Redesigning a nanobody against ribonuclease P protein component 4

The nanobody covered a surface of helix, loop and strand on ribonuclease P protein component 4 from a Thermoplasmatota archaeon, with a largely nonpolar patch beside a positively charged strand. All structures and binding effects described here were computed, and none of the nanobodies was made or assayed.

Target sequence: MARRVKKKVQQQIGEKRINRLFTVAKHQAKQGNIDYANNATRIARRIAMKTTQSLPKHYKHLLCKHCHHYLYPPITCRTRIDNGMKTITCFHCQKHSRYPYKPRK

Starting nanobody: EVQLVESGGGLVQPGGSLRLSCAASDYISSFVYIGWYRQAPGKGREFVAAIDSDGDTDYADSVKGRFTISRDNSKNTVYLQMNSLRAEDTAVYYCAALRPRRPGRLYWGQGTQVTVSS

Predicted structure:
């Protein structure tokens, strides 16, 4: 009981810290401080690993799946939607990531 | 070492136009990104417009339809055409460029002042 409550509380604290770090990353990337944005998301990834959490899906898509650097179009990546596929080209490692793009209707 | 030099700033009335230039000391085709940021007094720097190595462009919502970024590889220059200028566009405008590296780092110009005032 106590061990379960402690883990759940640690994961809730971790989620709030992860959200804050992605807010910082966005702010820094908007200002052109790419190194600071990458540092913020690196810390967020470490928190997720330490608390045995997956990053929420919407944050996972903000990181390059190859080099894990922060993706902020058009500064650090290029996004294309073509024939139902979303292709992200990471400017940091120059690799491509492809995801299905699903229209809402 | 990359050097970026902005020019074309100045004083203009609301509704007017200016064209900014960013001249690079190295081939502009060697950058994955070249873009413009601006910084108004008392505010943080904000993204304005960018052009990537494939020629695709992107714009901040506040400038869409009014600003156009383009490049001329033969002159090693990127341009920002600013139309329908407003007082809120008053800022120092900076050219920024990104080379492939880990982690990514922007190279910055010195800035050029744009003032929109009656």
């Amino acid at each position: 009981m106590a061990r379960r409550v402690k883990k759940k509380v640690q994961q809730q604290i971790g989620e709030k810290r992860i959200n804050r770090l992605f807010t910082v990353a966005k702010h820094q990337a908007k200002q052109g401080n790419i190194d600071y944005a990458n540092n913020a998301t690196r810390i967020a990834r470490r928190i997720a690993m330490k608390t045995t959490q997956s990053l929420p899906k919407h944050y996972k898509h903000l990181l390059c799946k190859h080099c894990h650097h922060y993706l902020y179009p058009p500064i650090t990546c290029r996004t294309r939607i073509d024939n139902g596929m979303k292709t992200i080209t990471c400017f940091h490692c120059q690799k491509h990531s492809r995801y299905p793009y699903k229209p809402r209707k | 070492e990359v050097q970026l030099v902005e020019s074309g700033g100045g004083l203009v009335q609301p509704g007017g136009s200016l064209r900014l230039s960013c001249a690079a000391s190295d081939y502009i085709s060697s950058f994955v990104y070249i873009g413009w940021y601006r910084q108004a007094p008392g505010k943080g720097r904000e993204f304005v417009a960018a052009i990537d190595s494939d020629g695709d462009t992107d714009y901040a919502d506040s400038v869409k339809g009014r600003f156009t970024i383009s490049r001329d590889n033969s002159k090693n220059t990127v341009y920002l055409q600013m139309n329908s200028l407003r007082a809120e566009d008053t800022a120092v405008y900076y050219c920024a460029a990104l080379r492939p590296r880990r982690p990514g780092r922007l190279y910055w110009g010195q800035g050029t002042q744009v003032t929109v005032s009656s």

Numbering runs sequentially along each chain and follows no antibody scheme. On the target, Pro74, Ile75 and Phe91 formed the nonpolar patch, flanked by Gln31, Gly32 and Ile34 and by His92 and Gln94. The nanobody's framework, CDR1 and CDR3 lay across this region, while its CDR2 aspartates faced the target's Arg78 and Arg80. Each mutant was made from the template, the best design up to that point, and compared with it.

1. Y33W + R102F + L106Q was predicted to be neutral, so the template stayed. In CDR1, Trp33 kept the tyrosine's contact with target Ile75, hydrogen-bonded to that residue's backbone and reached Phe91. In CDR3, Phe102 only grazed target His92, as the arginine had, while Gln106 hydrogen-bonded to the backbone of target Gly32 and Ile34, where leucine had simply packed. The added contacts brought no net gain.

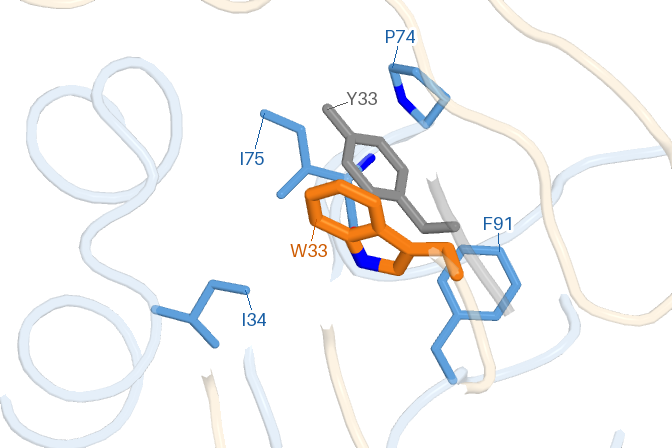
Y33W near target Ile34, Pro74, Ile75 and Phe91, with the old side chain gray, the new one orange and the target's residues blue. Each close-up shows one of several predicted models, with close polar atoms joined by dashes; only those that persist from model to model count as bonds in the text.

2. R101D + R102E ranked level with the template and was not kept. Both CDR3 arginines had merely brushed target His92, and their acidic replacements made no lasting contact. That the charges could be reversed suggests these side chains contributed little.

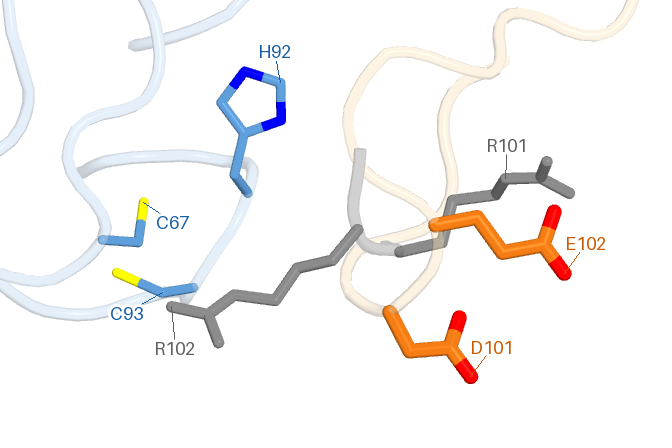
R101D + R102E with target Cys67, His92 and Cys93.

3. L98F left predicted affinity about unchanged and was set aside. Leu98 in CDR3 had rested on target Phe91, and the larger ring also reached Ile34 and Thr76. There was apparently room for it, but no advantage in filling that room.

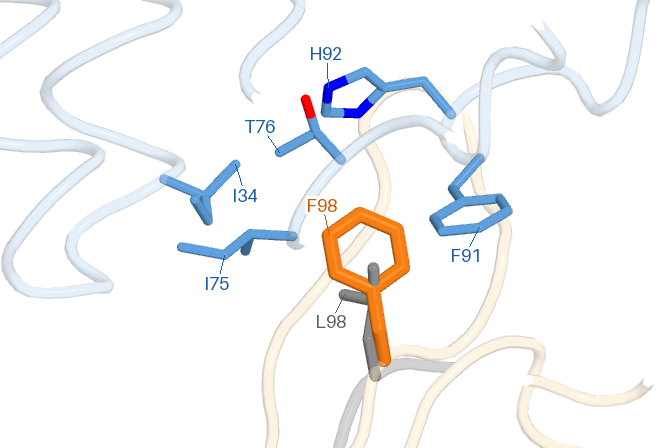
L98F among target Ile34, Ile75, Thr76, Phe91 and His92.

4. D52L scored alongside the template, which was retained. This CDR2 position exchanged a salt bridge to target Arg78 for nonpolar contact with Arg78 and Phe91. Arginine has a hydrocarbon stem as well as a charged tip, so the new packing may have offset the lost ion pair.

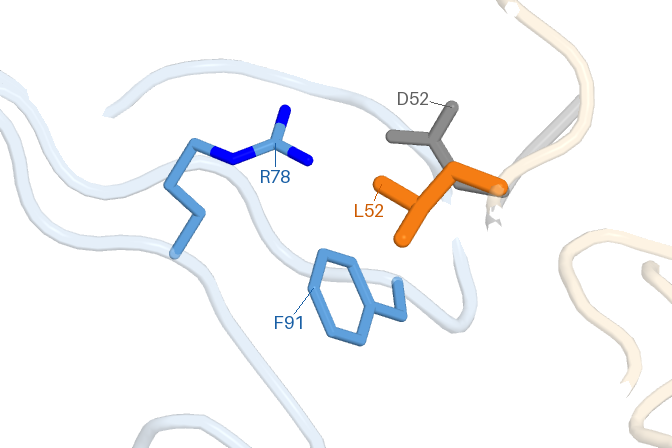
D52L by target Arg78 and Phe91, with the old nanobody laid onto the new pose.

5. S53D was predicted to bind far better and became the template. Ser53 in CDR2 had no stable partner, whereas the aspartate formed a salt bridge with target Arg78. Neighboring Asp54 gained packing on Arg78 and a salt bridge to Arg80, and the backbone of nanobody Arg102 hydrogen-bonded to target His92. An extra carboxylate facing the basic strand probably helped seat the whole loop.

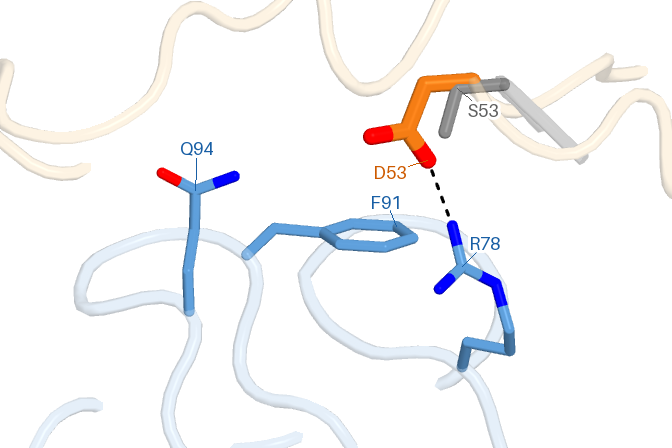
S53D near target Arg78, Phe91 and Gln94.

6. L106F ranked far worse and was dropped. Phenylalanine touched the same target residues as leucine: Gly32, Ile34 and Ile75. Elsewhere in CDR3, however, Arg102 lost its backbone hydrogen bond to target His92, and Arg105 came away from target Asp35. The bulky ring may have displaced the rest of the loop.

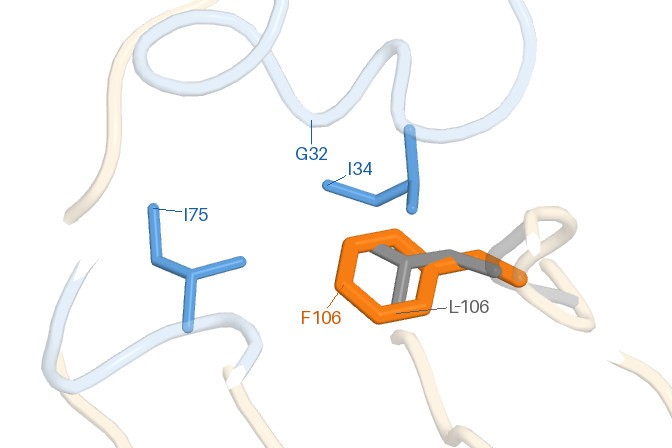
L106F against target Gly32, Ile34 and Ile75.

7. D53Q + R105N was expected to reduce affinity sharply and was rejected. Gln53 hydrogen-bonded to target Gln94 instead of pairing with Arg78, and Asn105 scarcely reached target Asp35, on which the arginine had lain. Nanobody Asp54 also lost its packing on Arg78 and its bridge to Arg80, although Asp56 picked up Arg78. Each edit removed a charge that complemented the nearby target surface, so either could have been responsible.

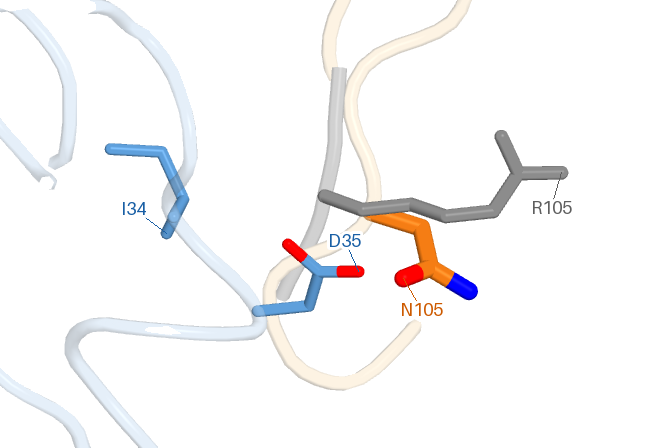
R105N beside target Ile34 and Asp35.

8. G104T scored below the template and was discarded. The backbone of Gly104 in CDR3 had hydrogen-bonded to target Asn38 and to the backbone of Asp35. Threonine leaned on target His92 instead, while nanobody Arg101 and Arg102 lost their backbone bonds to that histidine and Arg105 left Asp35. Glycine's flexibility probably allowed a close approach that a branched side chain hindered.

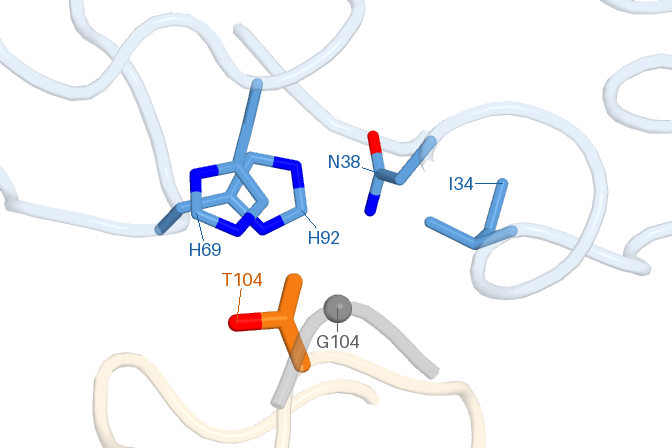
G104T with target Ile34, Asn38, His69 and His92.

9. V32I + P100R + P103A was predicted to be beneficial and became the template. In CDR1, Ile32 sat on target Phe91 as valine had. In CDR3, Arg100 only skimmed target Gln94, where proline had packed, and Ala103 remained at the fringe of the interface. Nanobody Tyr33 gained a hydrogen bond to the backbone of target Ile75, and framework Tyr37 and Arg45 gained contacts with Ile75 and Gln31, respectively, but Asp53 lost its bridge to Arg78. Removing the rigid prolines may have let the nanobody settle differently, though no edit could be credited individually.

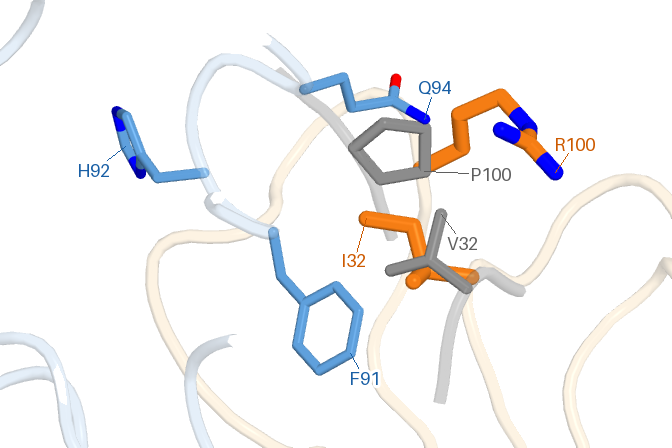
V32I + P100R near target Phe91, His92 and Gln94.

10. D56E + R100K + L106Y was predicted to be strongly deleterious and was not adopted. Nanobody Asp56 and Arg100 had made only glancing contacts, while Leu106 had packed against target Gly32 and Ile34. The mutant could not be placed reliably on the target, so its contacts offered no explanation. The first two edits preserved charge, and the earlier L106F result made the aromatic ring a plausible suspect.

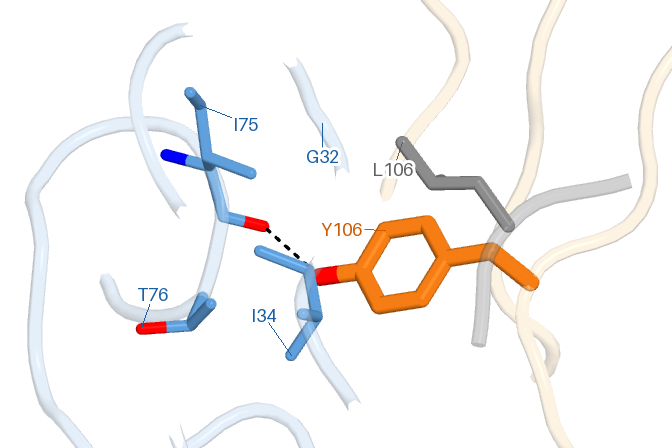
L106Y with target Gly32, Ile34, Ile75 and Thr76.

11. D58W + L106D scored far below the template, which stayed in place. Asp58 in CDR2 had touched target Pro74 and paired with Arg78, and Leu106 had covered target Gly32 and Ile34. Again the modelled complex was too uncertain to read. A large ring at position 58 or a charge in place of the leucine could each have been costly.

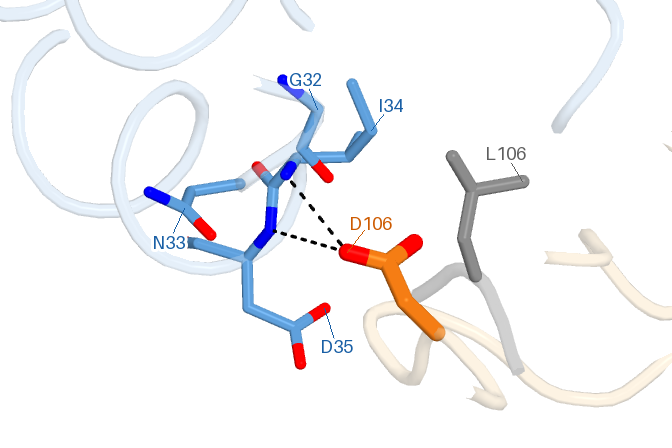
L106D with target Gly32, Asn33, Ile34 and Asp35.

12. Y33L + D58H was expected to enhance affinity and became the template. Leu33 packed against target Ile75, giving up the tyrosine's backbone hydrogen bond and its contact with Phe91. His58 stayed on target Pro74 but lacked the aspartate's bridge to Arg78, which nanobody Asp53 and Asp54 now engaged. Meanwhile, nanobody Gly104 lost its backbone bond to target Asp35. The pair may have suited the nonpolar patch while freeing Arg78 for the other aspartates, but neither edit was tried alone.

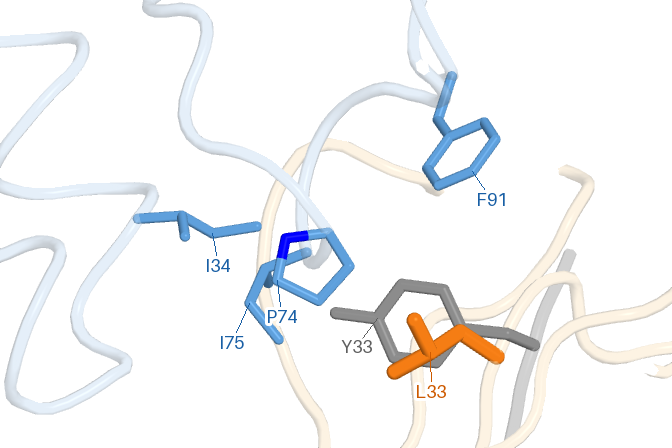
Y33L near target Ile34, Pro74, Ile75 and Phe91.

13. D54N ranked about the same as the template and was not carried forward. The similarly shaped amide still lay against target Arg78 but lost the salt bridges to Arg78 and Arg80. The surrounding CDR2 aspartates probably supplied enough negative charge.

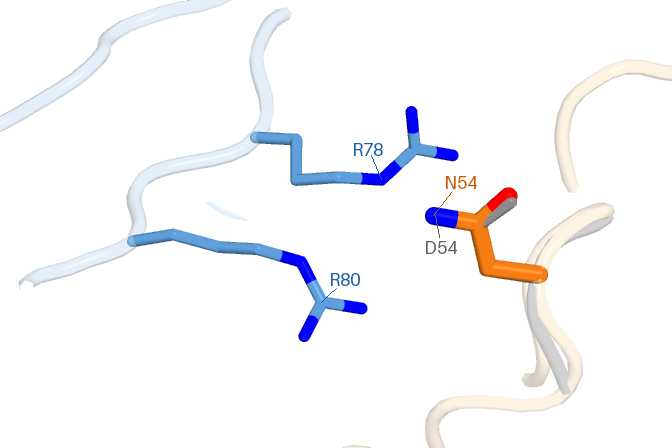
D54N facing target Arg78 and Arg80.

14. I32N + R105L + L106D was predicted to bind much worse and was rejected. Asn32 remained on target Phe91, though with a polar side chain. Leu105 left the arginine's place by target Asp35 and took over Gly32 and Ile75, the former partners of Leu106, while Asp106 made no persistent contact. This suggests that CDR3 shifted to keep the carboxylate off that surface, although any of the edits could have contributed to the loss.

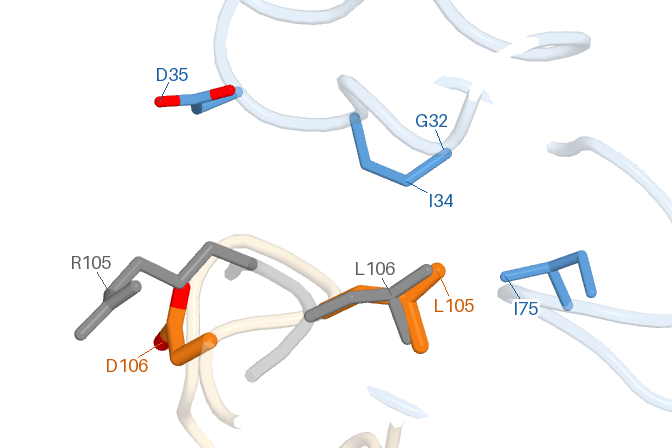
R105L + L106D with target Gly32, Ile34, Asp35 and Ile75.

15. H58F + G104N + L106N made little predicted difference, and the template was kept. Phe58 rested on target Pro74 as histidine had, and Asn104, like the glycine, made only light contact. Asn106 traded leucine's packing for a hydrogen bond to the backbone of target Gly32. As with glutamine earlier, an uncharged amide seemed acceptable here, perhaps because it could bond to the exposed backbone.

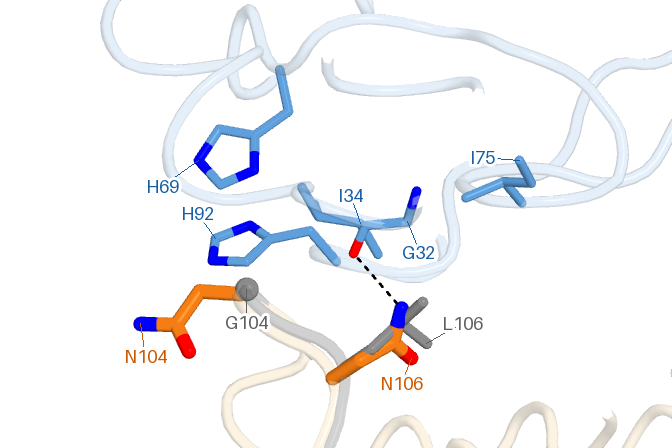
G104N + L106N among target Gly32, Ile34, His69, Ile75 and His92.

16. G104K was predicted to be neutral and was passed over. Lysine, like glycine, just brushed target Ile34, Asp35, Asn38 and His92. In this template Gly104 no longer made the backbone hydrogen bonds seen before G104T, so there was probably less to disturb. An unbranched side chain may also have been easier to accommodate.

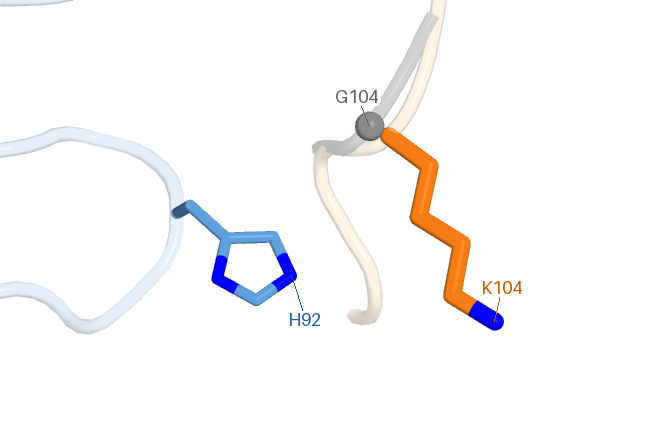
G104K beside target His92.

17. I32L + D53P ranked much worse and was discarded. Leu32 preserved the contact with target Phe91, but Pro53 lost the salt bridge to Arg78, and nanobody Asp54 stopped packing on that arginine. Proline removes the charge and restricts the backbone, making it the likelier cause, though it was not tested alone.

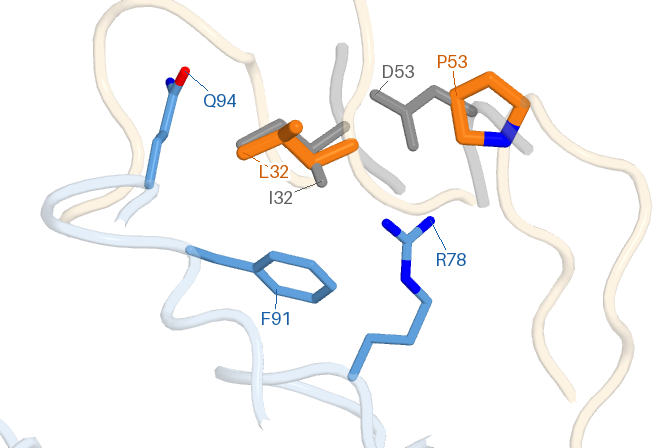
I32L + D53P near target Arg78, Phe91 and Gln94.

18. A103I scored below the template and was not kept. Alanine had sat lightly by target Ile34, Phe91 and His92, whereas isoleucine packed on His92, and nanobody Leu33 gained contact with target Pro74. These contacts did not explain the decline.

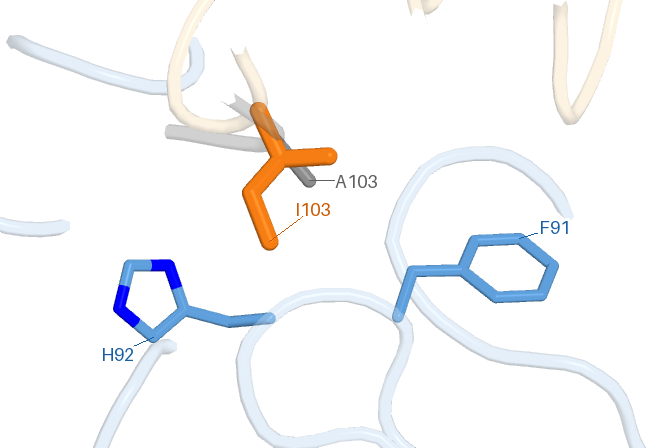
A103I beside target Phe91 and His92.

The best design overall was mutant 12, which carried V32I + Y33L + S53D + D58H + P100R + P103A. It ranked far better than the starting nanobody, and its interface was predicted with confidence.

Final nanobody: EVQLVESGGGLVQPGGSLRLSCAASDYISSFILIGWYRQAPGKGREFVAAIDDDGDTHYADSVKGRFTISRDNSKNTVYLQMNSLRAEDTAVYYCAALRRRRAGRLYWGQGTQVTVSS

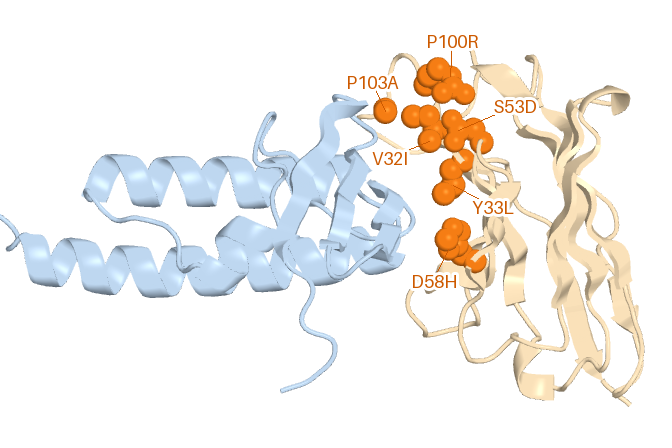
The whole final complex, with the target pale blue, the nanobody pale orange and the side chains that differ from the start as orange spheres.

Against this target, the predictions favor an acidic CDR2 facing Arg78 and Arg80. Aspartate at nanobody position 53 gave the clearest gain from a single edit, whereas the charges at 52 and 54 could each be given up in the designs where that was tried. The nonpolar patch is best covered, in these models, by moderately sized hydrophobic side chains: nanobody Ile32 and Leu98 on target Phe91, and Leu33 on Ile75. A ring such as His58 suits target Pro74. Framework Tyr37, Arg45, Phe47 and Trp108 complete the interface around target Gln31, Gly32, Asn33 and Ile75, although they were never varied.

In CDR3, the predictions favor keeping Arg105 by target Asp35, and leucine at 106 against target Gly32 and Ile75, with an uncharged amide as a possible alternative. They argue against aromatic rings or aspartate at 106, isoleucine at 103, threonine at 104 and replacing Asp53, although several of these changes were seen only alongside other edits. Extra contacts alone were no guarantee of better predicted binding, and several of the poorer mutants disturbed contacts made by neighboring residues.